User: Which surface of the target does this minibinder cover? The target is a bacterial uracil-DNA glycosylase-like domain-containing protein, possibly just one domain of it.

Target: MKNANVMWVGLSAKKAINAEICAPLHIDTNTGKLVAEIEARCRHASFYKTNLVKFPPLDSKGKLRYPTPEECVLCYPELQVEIQTVNPRVVLLLGNKTATFVLRQIGLQMPKLSYRYRSFEYGGKWYVPIQHPSYIMVYKRKEKNRYVQAVKAVIERLVS

Starting binder: PTLEEMIEAVEEQKDDFVKVAKEVKNTKDGELKRRKLIQLSDTEYLLNMAIKNFIAAAEKEAQ

In silico complex, binder last:
């Protein structure tokens, strides 16, 4: 496991069409491309990518679904180990479900999101809930540049 | 988002899927085609999620 000062935490693993599990925030996905655009603009930051739920949650027809709360609880100890081992300064929590769950585990409430991100210090690390990049690409495409600049700004402020 | 905005999202995701599908069809190189298939799977996932979210929102309004 490589050290990095910024960690991206998505919700769950996903399968590609070829049945292989995609790496978190894979560069060939829309989400991964948006993340890469942000990373390319950040100075003095190194990045580690992971998910809360470590396996692709599938319905009875083999299609991806949202993970259950129980699946999140089951996987959370492994995320805790990743956070301790990677030892990031900044932990970006991607989307409402991920951020609500993780913040609750550390005794905090999910704030209302805007492009002025709240940051929460816990255990010597900054936990920052932000919109999931897929939400931006699906519902807020015209605001993509605003999102990129806002995320870049909070990363650069907190890593320095 | 509103139901109207959700329909717009479905249309945009459908356009993304079709664009990548055409790129897959037109790609001859095996390795490049494999990478485009990953991209295609992503567009399929996002389109399906946009459709499911719209249907769920519309069903809630019908109740």
């Amino acid at each position: 496991m490589k050290n990095a000062n910024v960690m991206w935490v998505g919700l769950s693993a996903k399968k590609a069409i070829n049945a292989e599990i995609c790496a978190p925030l894979h560069i060939d996905t829309n989400t991964g491309k948006l993340v890469a655009e942000i990373e390319a603009r950040c100075r003095h930051a190194s990045f580690y990518k992971t998910n809360l739920v470590k396996f692709p949650p599938l319905d009875s027809k083999g299609k991806l679904r949202y993970p259950t709360p129980e699946e999140c609880v089951l996987c959370y100890p492994e995320l805790q180990v990743e956070i301790q081992t990677v030892n990031p300064r900044v932990v970006l929590l991607l989307g409402n479900k991920t951020a609500t769950f993780v913040l609750r585990q550390i005794g905090l409430q999910m704030p209302k999101l805007s492009y002025r991100y709240r940051s929460f210090e816990y255990g010597g690390k900054w936990y920052v809930p932000i919109q999931h990049p897929s939400y931006i690409m699906v519902y807020k495409r015209k605001e993509k540049n605003r999102y990129v600049q806002a995320v870049k700004a909070v990363i650069e402020r907190l890593v320095s | 988002p509103t139901l109207e905005e959700m329909i717009e999202a479905v249309e945009e995701q459908k356009d993304d899927f079709v664009k990548v599908a055409k790129e897959v069809k037109n790609t001859k190189d095996g390795e490049l085609k494999r990478r485009k298939l990953i991209q295609l799977s992503d567009t399929e996932y996002l389109l399906n999620m946009a459709i499911k979210n719209f249907i769920a929102a519309a069903e809630k309004e019908a109740q």

Advisor: It covers a hydrophobic patch at target Val138 and Tyr139, the nearby charged Arg141, and a region that includes Lys14, Ile17, Leu64 and the stretch from His26 to Asn30. The 63-residue binder meets these mainly with two helices. The structures, and every verdict on how a substitution affects binding, come from computation rather than measurement.

User: What does Pro1Met do in the binder?

Advisor: Pro1, in the terminal loop, rests against target Tyr139. The mutant is a better predicted binder and becomes the parent sequence. Met1 touches the same ring, while binder Glu44 loses its salt bridge to target Lys63. A flexible side chain may fit the ring better.

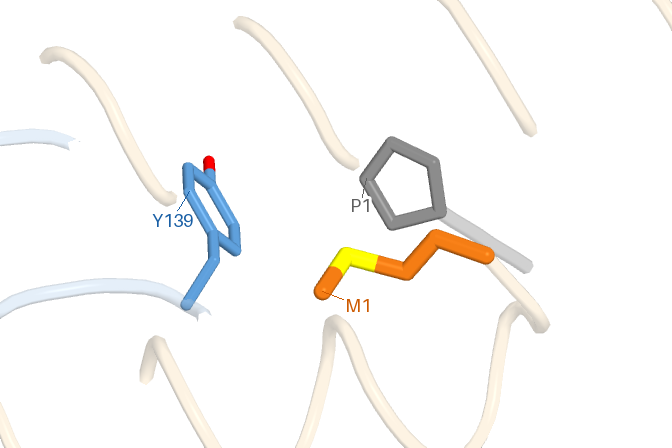
Pro1Met beside target Tyr139, with the old side chain gray, the new one orange and the target residue blue. In every panel, a dashed line is a polar contact in that particular model; a bond that most other predictions lack is treated as absent in the text.

User: And Ala9Leu?

Advisor: Ala9, in helix 1, sits against target Val138 and Tyr139. Computed binding goes down sharply, so alanine stays. The mutant cannot be placed reliably on the target, possibly because leucine is too bulky for this spot.

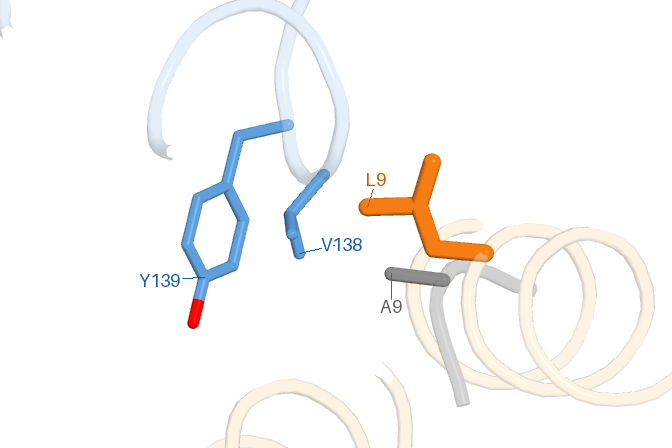
Ala9Leu with target Val138 and Tyr139.

User: What about Thr43Ile?

Advisor: Thr43, in helix 2, has no consistent partner on the target. This mutant is superior by the score and becomes the parent sequence. Ile43 only grazes target Asn30, but binder Gln13 gains a hydrogen bond to the target's Met137 backbone, Gln39 one to target Asn30, and Asp42 a salt bridge to target Lys14. Binder Leu46 loses touch with Asn30. The benefit may be indirect, through a small change in how the helices sit.

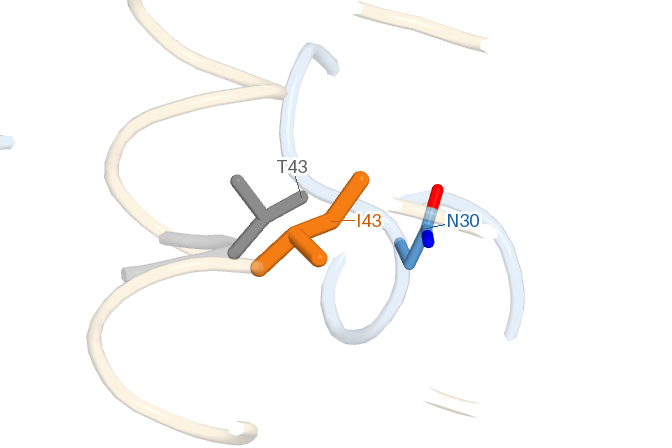
Thr43Ile with target Asn30.

User: How does Met49Phe fare?

Advisor: Met49, in helix 2, brushes target Tyr66, Val138 and Tyr139. Computed binding is about unchanged, and methionine stays. Phenylalanine lies more fully against Val138 and Tyr139, apparently without a net benefit.

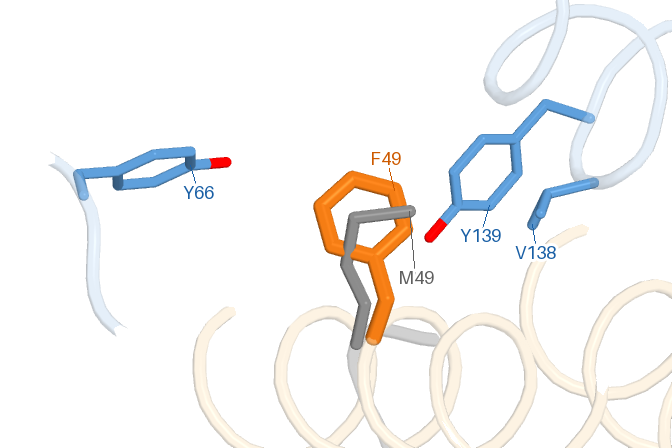
Met49Phe with target Tyr66, Val138 and Tyr139.

User: What happens with Gln13Leu?

Advisor: Gln13, in helix 1, touches target Val138 and hydrogen bonds to the Met137 backbone. The mutant is a poorer predicted binder and is dropped. Leucine still touches Val138, and binder Glu12 now leans on target Arg141, but the hydrogen bond is gone. A polar amide probably suits this stretch of backbone better than a hydrocarbon does.

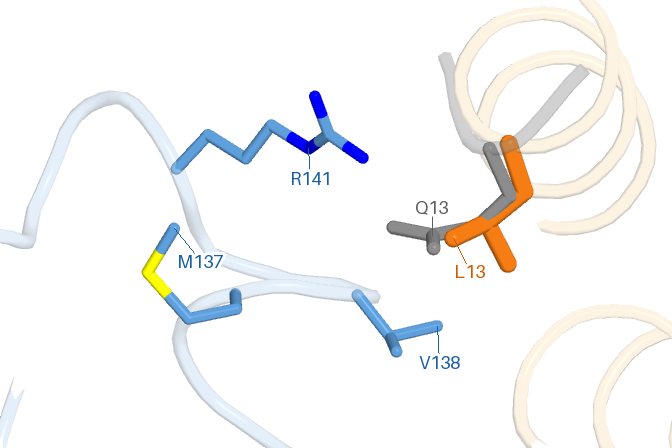
Gln13Leu with target Met137, Val138 and Arg141.

User: And Tyr45Leu?

Advisor: Tyr45, in helix 2, lies against target Lys14 and Leu64. The two sequences are about level by the score, so tyrosine stays. Leucine reaches both residues, suggesting that the aromatic ring is dispensable.

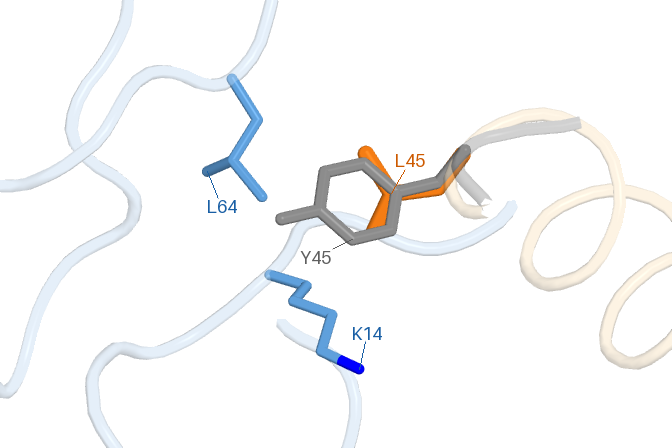
Tyr45Leu with target Lys14 and Leu64.

User: What does Glu12Lys do?

Advisor: Glu12, in helix 1, forms a salt bridge with target Arg141. The mutant is expected to be a weaker binder and is not kept. Lysine touches Arg141, bringing positive charges together, and repulsion is the likely cost. Binder Gln13 also loses its hydrogen bond to target Met137.

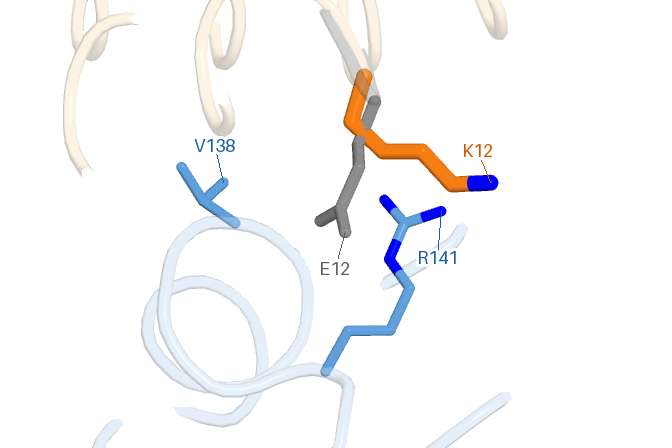
Glu12Lys with target Val138 and Arg141.

User: And Glu12Ser?

Advisor: This replaces the same salt bridge partner of target Arg141. Computed binding holds roughly steady, and glutamate stays. Serine hydrogen bonds to Arg141, which may make up for the lost charge pair. Binder Gln13 again loses its backbone hydrogen bond, so that loss alone seems tolerable.

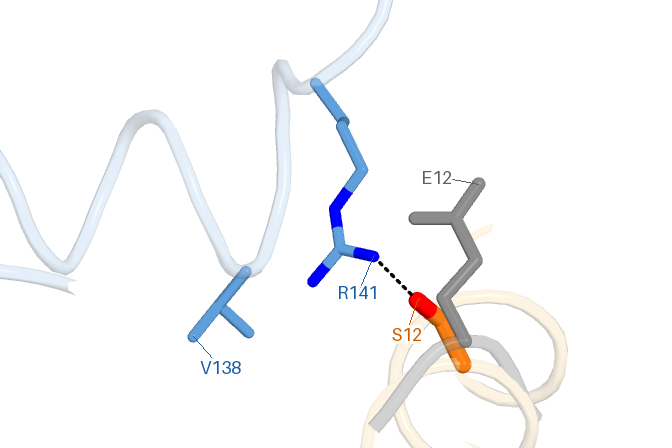
Glu12Ser with target Val138 and Arg141.

User: What about Asp42Gly?

Advisor: Asp42, in helix 2, pairs with target Lys14, touches Thr29 and hydrogen bonds to the Asn30 backbone. The mutant is far inferior by the score and is discarded. The binder adopts a different pose, with Gly42 only skimming target Phe55. Glycine probably removes a polar anchor and may also loosen the helix.

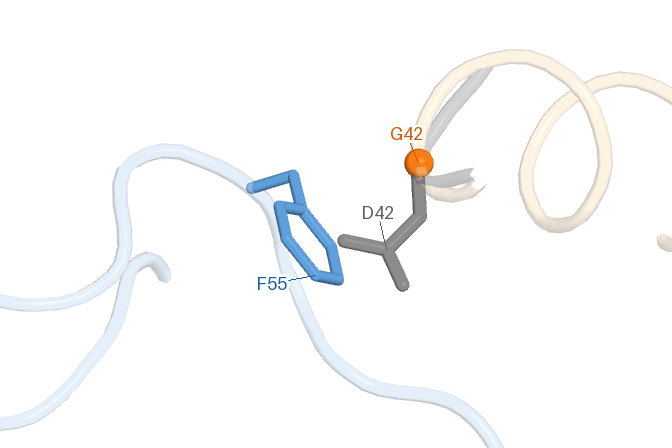
Asp42Gly with target Phe55, the old binder laid onto the new pose.

User: How does Arg35Asn fare?

Advisor: Arg35, in helix 2, lies against target Asp28 and forms a salt bridge with it. Computed binding goes down, so arginine stays. Asparagine keeps the contact but lacks the charge, suggesting that the attraction matters.

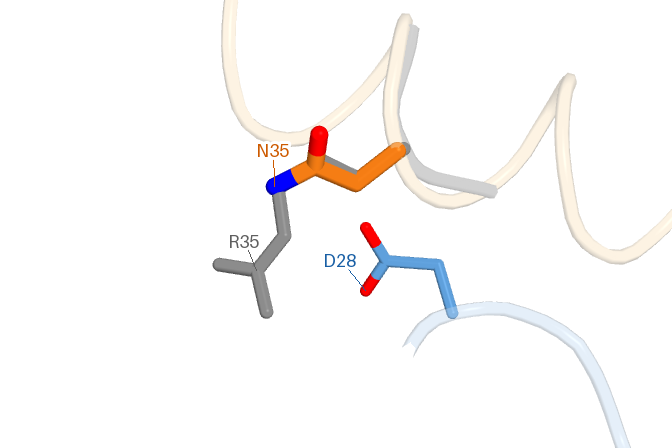
Arg35Asn with target Asp28.

User: What happens with Asp42Glu?

Advisor: In the parent sequence, Asp42 engages target Lys14, Thr29 and the Asn30 backbone. The mutant is expected to be a stronger binder and is carried forward. Glutamate gives up the Lys14 salt bridge, keeps the other contacts and adds hydrogen bonds to the backbone and side chain of target Thr31. Binder Glu12 also settles against target Arg141. The extra methylene probably lets the carboxylate reach further into the start of a target helix, where backbone amides welcome negative charge.

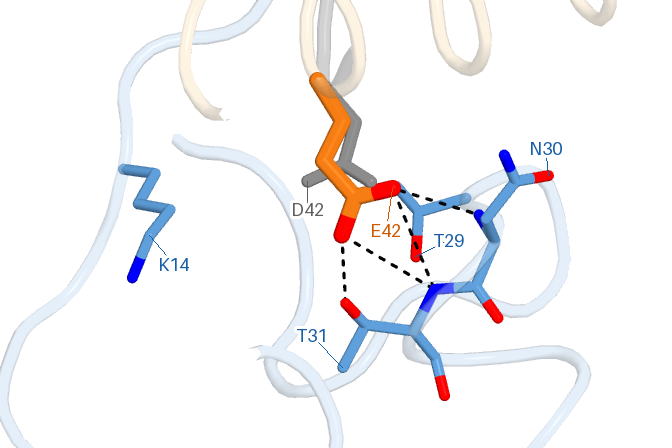
Asp42Glu with target Lys14, Thr29, Asn30 and Thr31.

User: And Tyr45Asn?

Advisor: Tyr45 still rests on target Lys14 and Leu64. The mutant is a comparable predicted binder and is not adopted. Asparagine touches only Leu64, while binder Glu44 and Lys52 gain salt bridges to target Lys63 and Asp59, respectively. These bring no evident net gain.

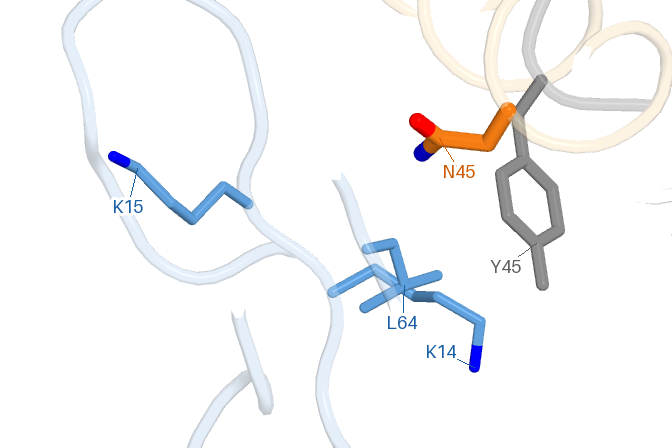
Tyr45Asn with target Lys14, Lys15 and Leu64.

User: What does Ala9Glu do?

Advisor: The Ala9 methyl group meets target Val138 and Tyr139. This mutant is a much poorer predicted binder, and alanine remains. Glutamate touches only Val138. Binder Gln13 leaves Val138, and binder Asn53 trades its hydrogen bond to Tyr139 for simple contact, although binder Glu42 gains contact with target Thr31. Together with the leucine result, this suggests a tight space, where burying a charge may add a penalty.

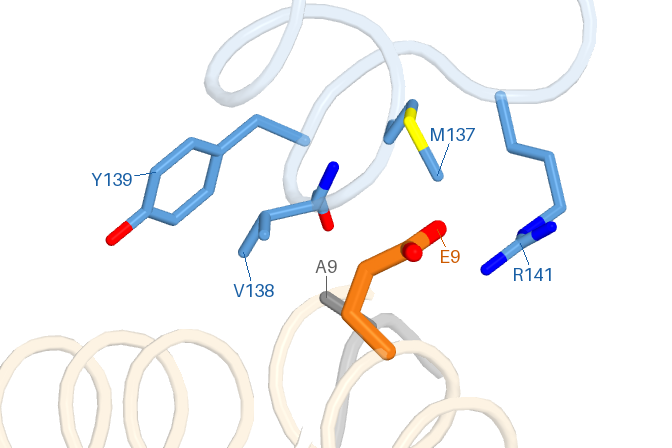
Ala9Glu with target Met137, Val138, Tyr139 and Arg141.

User: What about Tyr45Val?

Advisor: Here the tyrosine against target Lys14 and Leu64 gives way to a short, branched side chain. Computed binding hardly moves, and the parent sequence stands. Valine keeps only the Leu64 contact, and binder Glu12 lies less closely against target Arg141. Every residue tried here reaches Leu64, which may be enough.

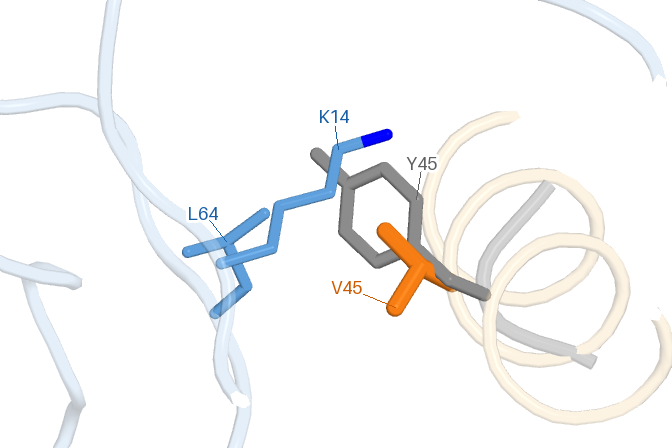
Tyr45Val with target Lys14 and Leu64.

User: How does Glu12Pro fare?

Advisor: Glu12 both leans on target Arg141 and pairs with its charge. By the score the mutant is inferior, so it is set aside. Proline touches Arg141 without a salt bridge, and binder Leu46 gains contact with target Ser134. Unlike serine, proline offers no polar side chain, and it may also distort helix 1.

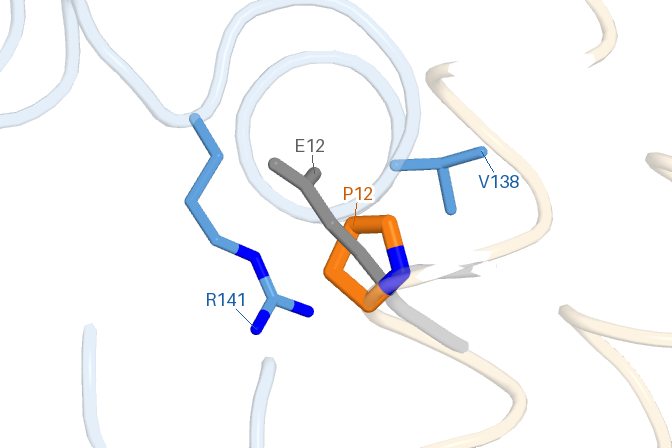
Glu12Pro with target Val138 and Arg141.

User: And Ile38Leu?

Advisor: Ile38, in helix 2, sits against target His26 and Asp28. The mutant is expected to bind about as well, and isoleucine stays. Leucine keeps those contacts and adds target Ala16 and Cys22. The contacts do not explain why this brings no gain.

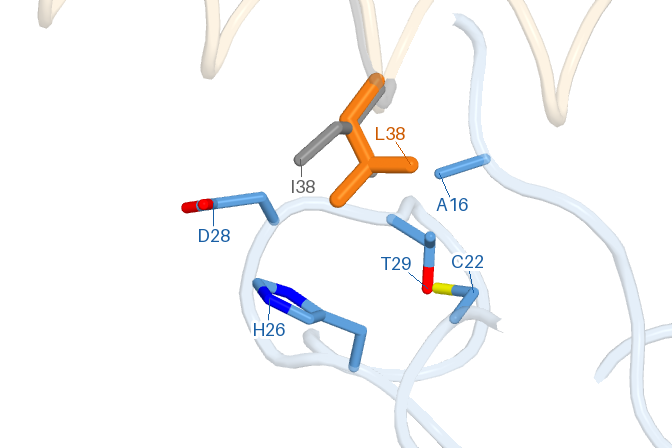
Ile38Leu with target Ala16, Cys22, His26, Asp28 and Thr29.

User: Which sequence is best overall?

Advisor: Pro1Met + Thr43Ile + Asp42Glu is a far better predicted binder than the start, and its interface is modelled with confidence.

Final binder: MTLEEMIEAVEEQKDDFVKVAKEVKNTKDGELKRRKLIQLSEIEYLLNMAIKNFIAAAEKEAQ

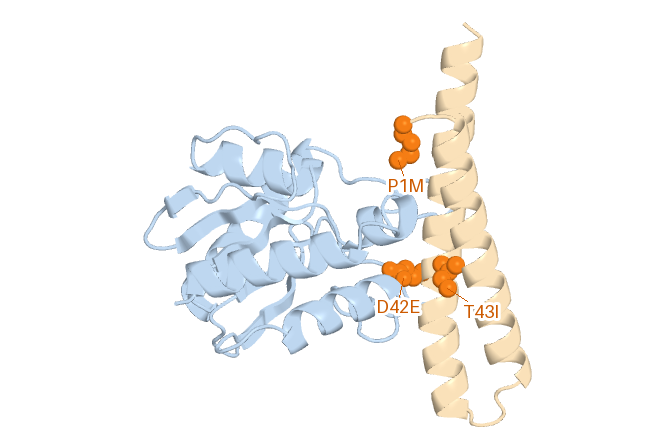
The whole final complex, with the target pale blue, the binder pale orange and side chains that differ from the start as orange spheres.

User: What does this target want from a binder?

Advisor: On binder helix 2, the predictions favor glutamate at 42, reaching target Asn30 and Thr31, and a positive side chain at 35, facing target Asp28. On helix 1, they favor a small residue at 9, against target Val138 and Tyr139, glutamine over leucine at 13, and an acidic or small hydrogen-bonding residue at 12, beside target Arg141. Methionine at binder position 1 and isoleucine at 43 are also favored, for less certain reasons.

Binder position 45 tolerates varied side chains, and the extra hydrophobic contacts tried at 38 and 49 bring no predicted gain. The predictions argue against bulk at 9, lysine or proline at 12, glycine at 42 and losing the charge at 35.